# Changing a nanobody against a copper-exporting protein, step by step

The target is a copper-exporting protein from an Erysipelotrichaceae bacterium, and the sequence used here may be just one domain of it.

Target sequence: MISKKISIKGMHCSHCAGLINIELYSIKEVMDVKVDIRDQQAIVRLKQDIDNALLIRAVEKAGYMVEFIS

The site has two neighboring parts. One is a helical face that carries target H15, G18, L19, N21, I22 and Y25. The other is a strand, target V33 to D36, which leads into a loop at I37 and R38.

Starting nanobody (VHH): QVQLQESGGGLVQPGGSLRLSCAASGDFDSIDFVGWYRQAPGHQRELVAVKYKGGGARYTESVKGRFTISRDNARKMVYLQMNSLKPEDTAVYYCNALRLIVRGSIVTAYPYWGQGTQVTVSS

Predicted starting complex, target first:
Amino acid sequence: MISKKISIKGMHCSHCAGLINIELYSIKEVMDVKVDIRDQQAIVRLKQDIDNALLIRAVEKAGYMVEFIS
Amino acid sequence: QVQLQESGGGLVQPGGSLRLSCAASGDFDSIDFVGWYRQAPGHQRELVAVKYKGGGARYTESVKGRFTISRDNARKMVYLQMNSLKPEDTAVYYCNALRLIVRGSIVTAYPYWGQGTQVTVSS
Repeated sequence: MISKKISIKGMHCSHCAGLINIELYSIKEVMDVKVDIRDQQAIVRLKQDIDNALLIRAVEKAGYMVEFIS
Repeated sequence: QVQLQESGGGLVQPGGSLRLSCAASGDFDSIDFVGWYRQAPGHQRELVAVKYKGGGARYTESVKGRFTISRDNARKMVYLQMNSLKPEDTAVYYCNALRLIVRGSIVTAYPYWGQGTQVTVSS
């Protein structure tokens, strides 16, 4: 199980966090997502490693910008 | 707990219409988002439509103006009305529900999935 932290710009409310959750859960390897609105981060737990581009696309589809992934 | 079962898929001609239904059992009132995803062979699953419990809907660009998501809380149903269908809409369609738990600044989502219903658009 692998954990990645996605730093996200422009996330202001719980509904915004919900949209990000929705798009991340479209990725079948995603097991768990926690979003911190104050810290502007999503922590994603994965069944196996995936290309970060998939995570970036999901966040962008939700309407937000990824700053970096660690 | 929430269980979801899709129905209403089938074969339809290009330009036709189809209405998908998703029956929920369990604690549907606690669900914050309902949605439809689709997956064509050889493709990733993609979000098609999502609707907030207290608000509006969002659609992927390729279906805007053609598809409408709706939610009937009394009947515990989610629907997807699909109009002006195209061959590229051919996929297995999945009903989805998300429950959000908010504690301070932390939002955790709990997803529930149906088993899928096939939609095929061809002449």

Residues are numbered sequentially along each chain, not by an antibody scheme. At the start, binder F33, L47, V50 and L98 surround target I22, while the binder's framework residues Y37 and R45 hydrogen bond to the helix backbone. CDR3, the third of the nanobody's variable loops, pairs backbone to backbone with the target strand and loop through binder S105 and V107.

Every structure and binding effect here is computed rather than measured. Each step alters the best design so far, called the incumbent, and is compared with it.

## Step 1: L98P

Binder L98, in CDR3, rests against target I22 and Y25. It seems that proline, placed here in the incumbent, is unfavorable to predicted binding, so leucine stays.

P98 touches target I22 but not Y25. Binder Y37 and R45 lose their hydrogen bonds to the helix, although new contacts form elsewhere. Proline restricts the backbone and has no amide hydrogen, so it may distort the base of CDR3.

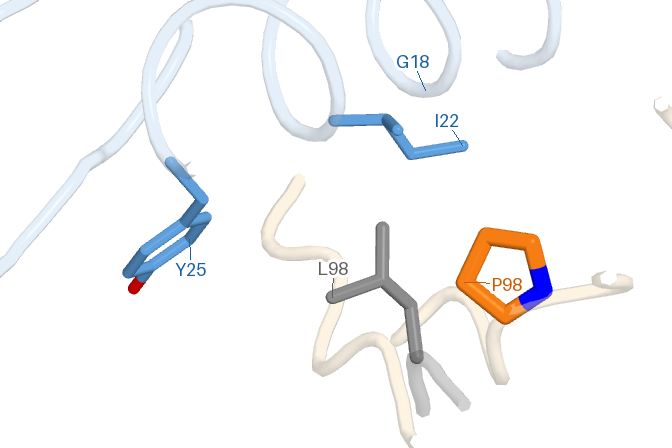
L98P is shown by target G18, I22 and Y25, with the old side chain gray, the new one orange and the target residues blue. Here and below, any dashes link polar atoms that lie close in one sampled model; a bond that most other predictions lack is treated as absent in the text.

## Step 2: Y52L and L100G

Binder Y52, in CDR2, lies against target H15, and binder L100, in CDR3, covers target G18. With both changes, predicted binding goes down, and neither is kept.

L52 still meets target H15, but G100 has no lasting contact, and binder R58 loses its hydrogen bond to target A62. Target G18 has no side chain, so removing the leucine over it may leave a gap. The cost cannot be assigned to either change alone.

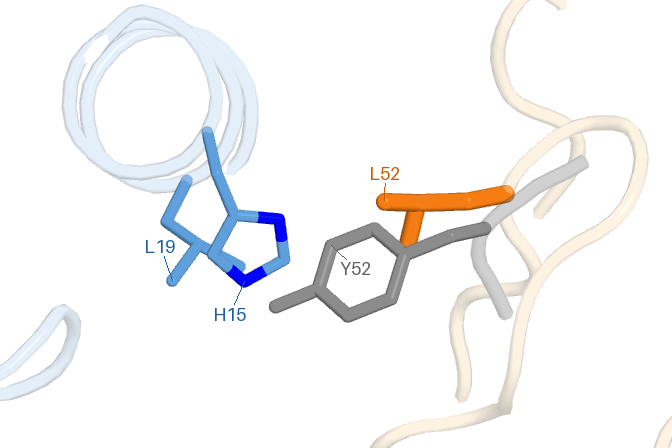
Y52L is shown beside target H15 and L19.

## Step 3: L100W and S105D

Binder L100 sits over target G18. Farther along CDR3, S105 hydrogen bonds to target D36, pairs with the backbone of I37 and touches R38. For this variant, the predicted strength of binding shrinks sharply, and the incumbent stands.

No reliable bound arrangement emerges. Tryptophan may be too bulky against the helix, aspartate may be repelled by target D36, or both.

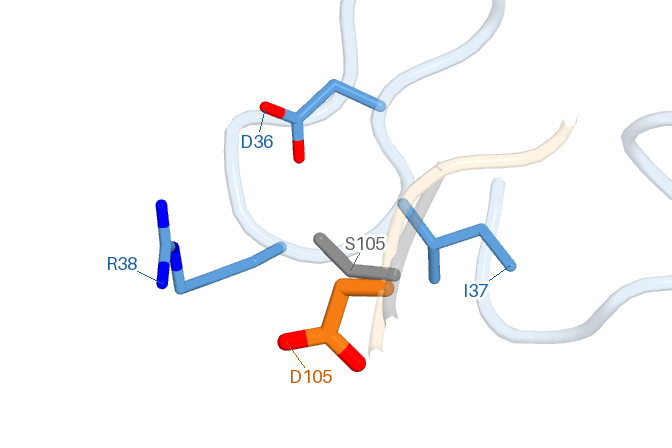
S105D appears with target D36, I37 and R38.

## Step 4: V107G and T108I

In CDR3, binder V107 touches target S14, A17 and I37 and shares a backbone hydrogen bond with V35. Binder T108 only grazes target V33 and K34. Placed in the incumbent, the pair seems highly unfavorable to modelled binding and is dropped.

The position of the nanobody becomes uncertain. Glycine would remove the valine's packing and loosen a paired stretch of backbone, which is a plausible cause, though the isoleucine may contribute.

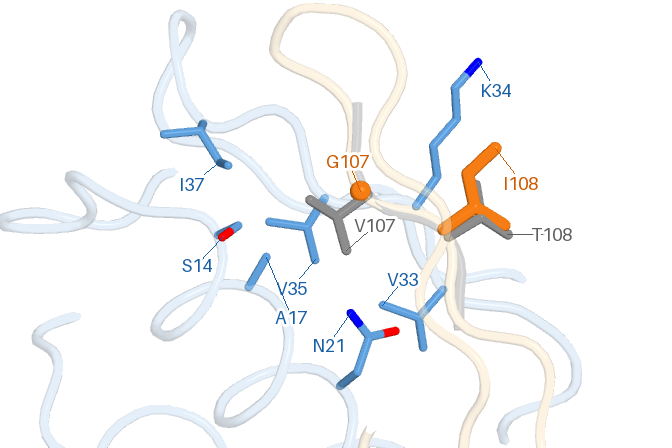
V107G and T108I are shown among target S14, A17, N21, V33, K34, V35 and I37.

## Step 5: Y52E

Binder Y52, whose ring leans on target H15, becomes glutamate. What happens to predicted binding is that it goes up, and Y52E enters the incumbent.

E52 keeps the contact with target H15 and adds a hydrogen bond to it. A carboxylate is a good acceptor for a histidine ring's NH group, which probably explains the gain.

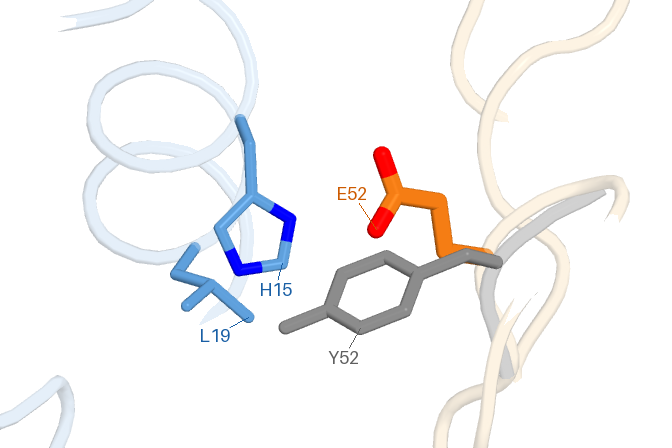
Y52E is drawn next to target H15 and L19.

## Step 6: A109N

Binder A109, in CDR3, sits against target N21. For the A109N variant, the computed strength of binding shrinks greatly, so alanine remains.

N109 still touches target N21, and the contacts do not explain the loss. Perhaps the space suits a methyl group but not a larger amide that needs hydrogen-bond partners.

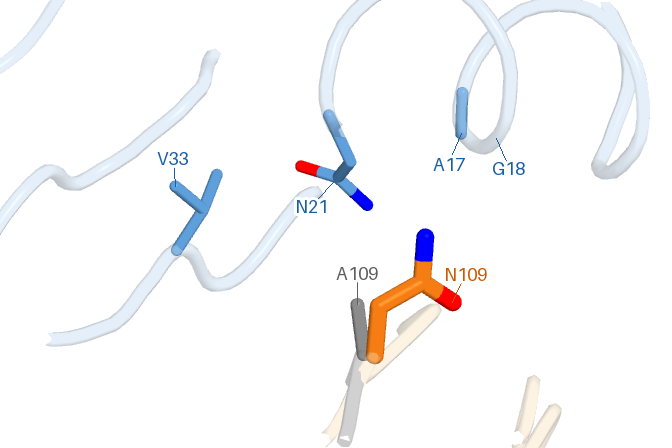
A109N is shown with target A17, G18, N21 and V33.

## Step 7: F33R

In the incumbent, binder F33 of CDR1 lies on target G18 and I22. Arginine here seems very unfavorable to predicted binding and is not kept.

There is no dependable structure of the complex to inspect. A likely reason is that a charged group, which is costly to strip of water, replaces an aromatic ring in the nonpolar cluster around target I22.

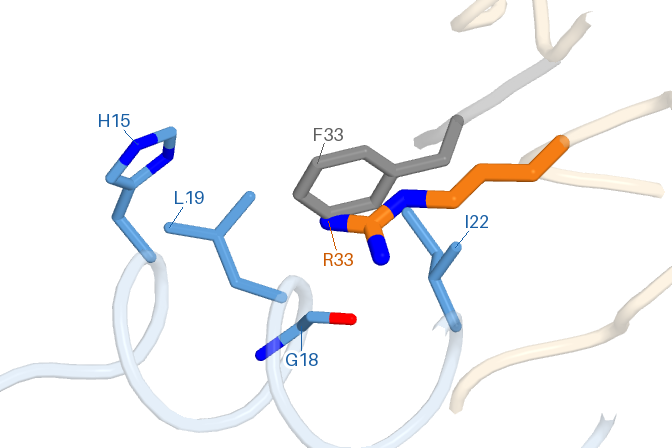
F33R appears by target H15, G18, L19 and I22.

## Step 8: S105D

Binder S105, the hydrogen-bond partner of target D36, now becomes aspartate with no accompanying change. Predicted binding goes down, and serine stays.

D105 retains the backbone bond to target I37 and forms a salt bridge with R38, but loses the bond to D36. Repulsion from that nearby target aspartate may outweigh the salt bridge. The drop is smaller than in step 3, which suggests that L100W adds a cost there, although the incumbents differ.

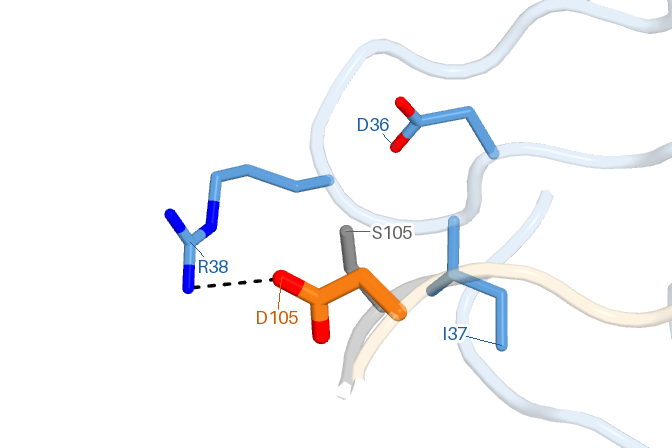
S105D is shown alongside target D36, I37 and R38.

## Step 9: L98D

Binder L98, in contact with target I22 and Y25, becomes aspartate. For this variant, the predicted strength of binding persists at about the same level, and the incumbent is retained.

D98 only brushes target I22, and binder Y37 and R45 lose their hydrogen bonds to the helix. New contacts may compensate: binder Q44 with target K28, binder V107 with target N21, and binder T108 with target K34. Proline loses the same framework bonds, so their loss alone is unlikely to explain step 1.

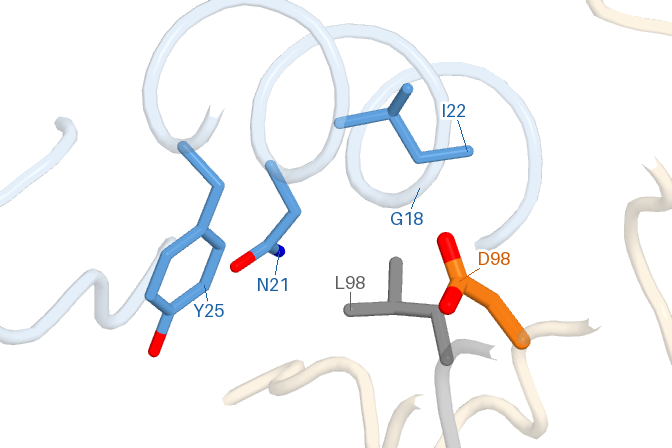
L98D is drawn with target G18, N21, I22 and Y25.

## Step 10: L98M

The same binder leucine, against target I22 and Y25, becomes methionine. It seems that L98M is favorable to predicted binding, and it joins Y52E in the incumbent.

M98 keeps both contacts and also reaches target N21, while binder I106 loses touch with target K34. The longer, unbranched side chain probably follows the helix surface more closely while staying nonpolar.

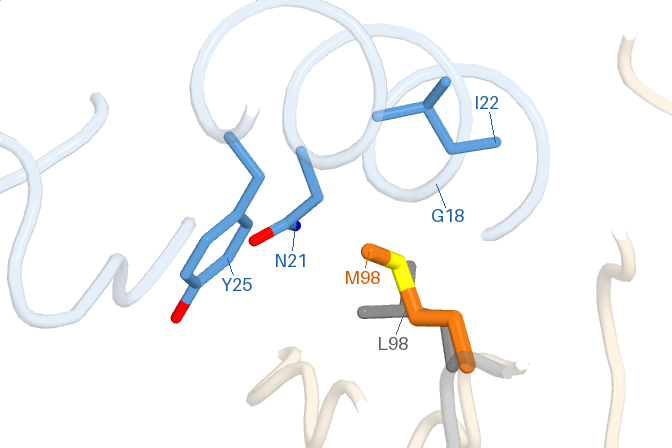
L98M is shown near target G18, N21, I22 and Y25.

## Step 11: P111V

Binder P111, late in CDR3, rests on target Y25. With valine in its place, computed binding goes up, and P111V is carried forward.

V111 also rests on target Y25. Binder I106 and T108 gain contact with target K34, and binder A109 parts from target N21. Releasing the proline's constraint may let the loop settle more closely along the target strand.

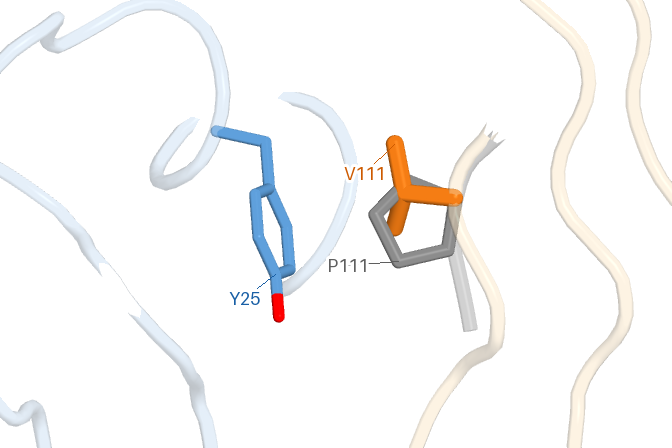
P111V appears beside target Y25.

## Step 12: S105V

Binder S105 hydrogen bonds to target D36 and I37 and touches R38. For the S105V variant, the modelled strength of binding is about unchanged, so serine is retained.

Valine loses the bond to target D36 but preserves the backbone pairing and the R38 contact. The serine's bond to D36 therefore looks dispensable, which points toward charge as the problem with aspartate.

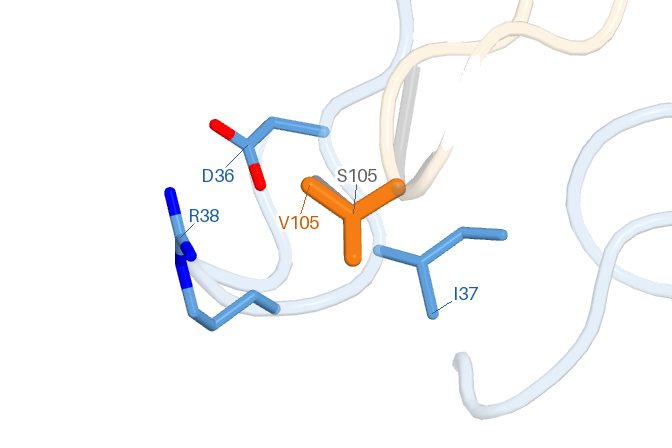
S105V is drawn by target D36, I37 and R38.

## Step 13: R58K

Binder R58, in CDR2, lies against target L19 in the incumbent. With lysine there, predicted binding stays put, and the change is not adopted.

K58 only skims target L19, K61 and A62. Either the arginine's packing contributes little, or the retained positive charge is enough.

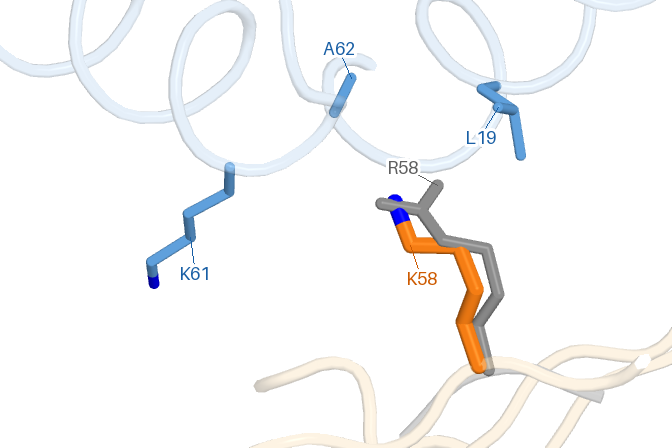
R58K is shown with target L19, K61 and A62.

## Step 14: V102I

Binder V102, in CDR3, makes glancing contact with target S14. What happens to computed binding with isoleucine is that it holds roughly steady, so valine stays.

I102 meets target S14 just as lightly. The extra carbon probably finds little to cover at this edge of the interface.

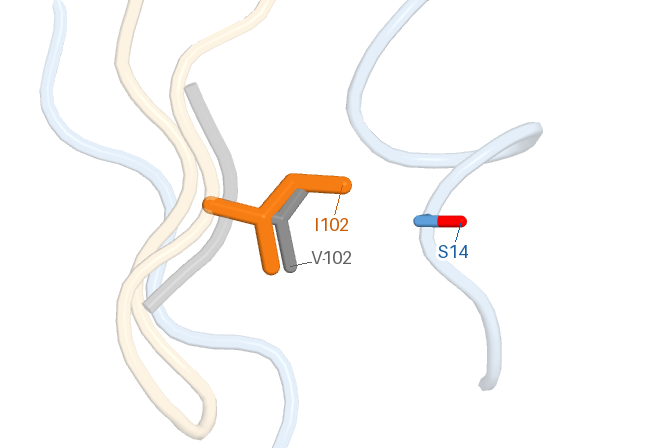
V102I appears near target S14.

## Step 15: S105N

Binder S105, beside target D36, I37 and R38, becomes asparagine. For this variant, the predicted strength of binding persists, and the incumbent is unchanged.

Like valine, N105 gives up the bond to target D36 and keeps the other contacts. Asparagine is close to aspartate in size and shape but neutral, so this comparison strengthens the case that charge matters.

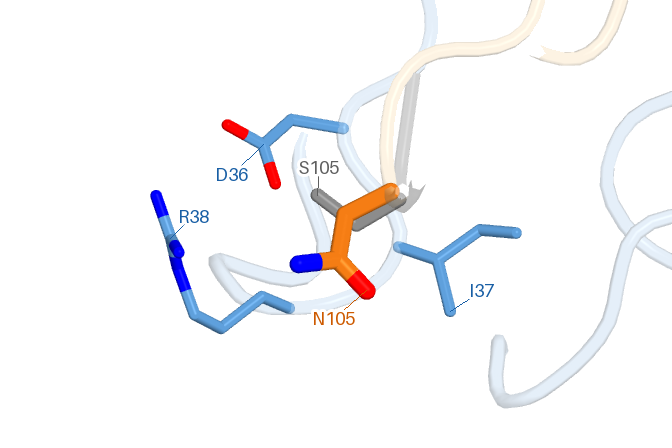
S105N is shown next to target D36, I37 and R38.

## Step 16: S105K

Lysine now replaces binder S105, the serine bonded to target D36. It seems that this change is unfavorable to modelled binding, and it is set aside.

K105 keeps the backbone pairing and lies against target I37 and R38, but forms no salt bridge with D36. With an acidic and a basic target residue both close by, a charge of either sign may meet a repelling neighbor.

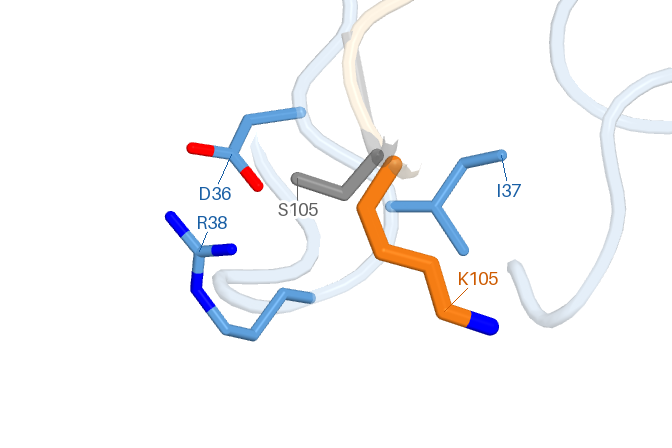
S105K is drawn with target D36, I37 and R38.

## Step 17: F33Y and Y110D

Binder F33 touches target G18 and I22, while binder Y110, in CDR3, has no consistent target contact. With the two changes, predicted binding goes up, and both enter the incumbent.

Y33 keeps target I22 but loses G18, and D110 makes no lasting contact either, so the contacts offer no explanation. An effect on loop shape or overall charge is possible, and neither change can take the credit alone.

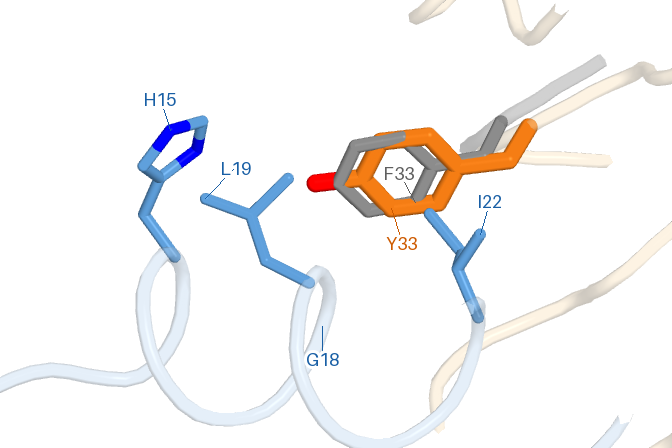
F33Y is shown by target H15, G18, L19 and I22.

## Step 18: Y33F and L100N

Binder Y33, on target I22, returns to phenylalanine, and binder L100, over target G18, becomes asparagine. For this variant, the computed strength of binding shrinks, and both changes are discarded.

F33 regains target G18, while N100 scarcely reaches target S14 and G18. A polar amide may cover this patch less well than leucine does, but losing the tyrosine hydroxyl could also matter.

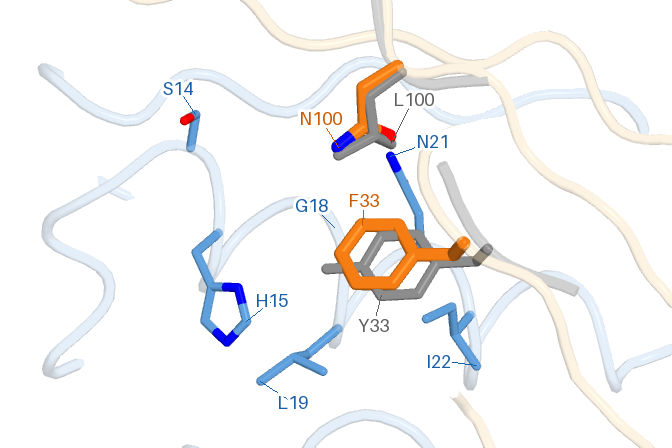
Y33F and L100N appear among target S14, H15, G18, L19, N21 and I22.

## Step 19: L100F and S105E

Binder L100 covers target G18, and binder S105 hydrogen bonds to target D36. Placed in the incumbent, phenylalanine and glutamate together seem unfavorable to predicted binding and are not kept.

F100 spreads across target G18, N21 and I22, and E105 trades the D36 bond for one to the backbone of target R38. However, binder M98 loses target N21, and binder V107 loses target I37. The ring may crowd its neighbors, and glutamate again brings charge to position 105, but these effects are not separated.

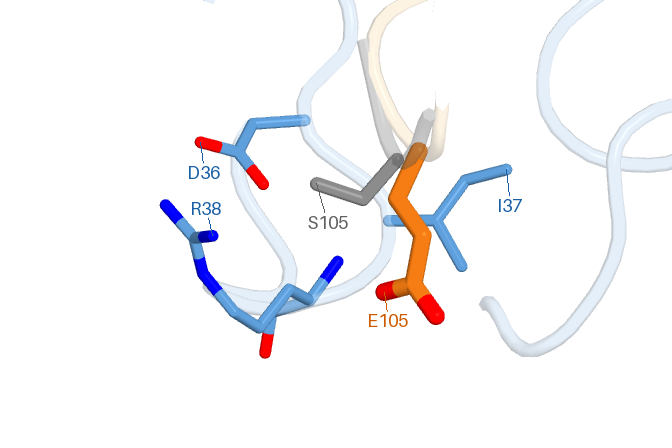
S105E is shown beside target D36, I37 and R38.

## The resulting design

The best design overall is the incumbent from step 17, carrying F33Y, Y52E, L98M, Y110D and P111V. It is predicted to bind far better than the start, and its interface is modelled with confidence.

Final sequence: QVQLQESGGGLVQPGGSLRLSCAASGDFDSIDYVGWYRQAPGHQRELVAVKEKGGGARYTESVKGRFTISRDNARKMVYLQMNSLKPEDTAVYYCNAMRLIVRGSIVTADVYWGQGTQVTVSS

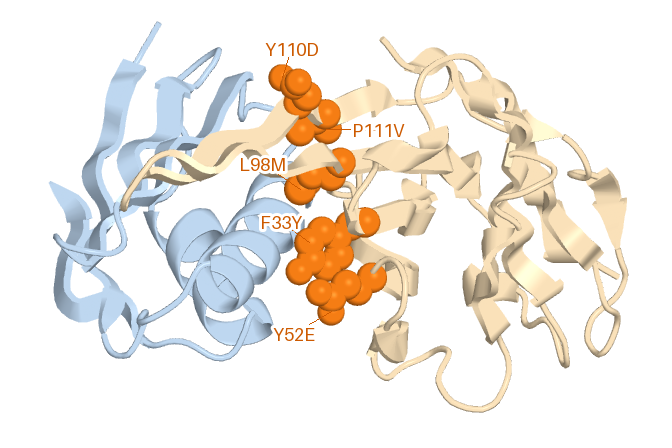
The whole final complex is shown with the target pale blue, the binder pale orange and the side chains that differ from the start as orange spheres.

## What this target wants from a binder

On the helix, the predictions favor a largely nonpolar cover. Binder Y33, L47, V50 and M98 surround target I22, binder M98, V111 and W113 meet target Y25, and framework Y37 and R45 hydrogen bond to the target backbone. They favor an aromatic ring over arginine at binder position 33, and valine over proline at 111. At 98, methionine does best, aspartate is tolerated and proline is disfavored. Glutamate is preferred to tyrosine at 52, although its bond to target H15 is not among the final design's steady contacts.

Along the target strand and loop, the predictions favor backbone pairing through binder positions 105 and 107. Position 105 accepts neutral serine, valine or asparagine, while charge of either sign is best avoided. Alanine is strongly preferred to asparagine at 109. Binder L100 and V107 look worth keeping, although they are only ever replaced alongside a second change. Conservative changes at the binder's peripheral positions 58 and 102 make little predicted difference.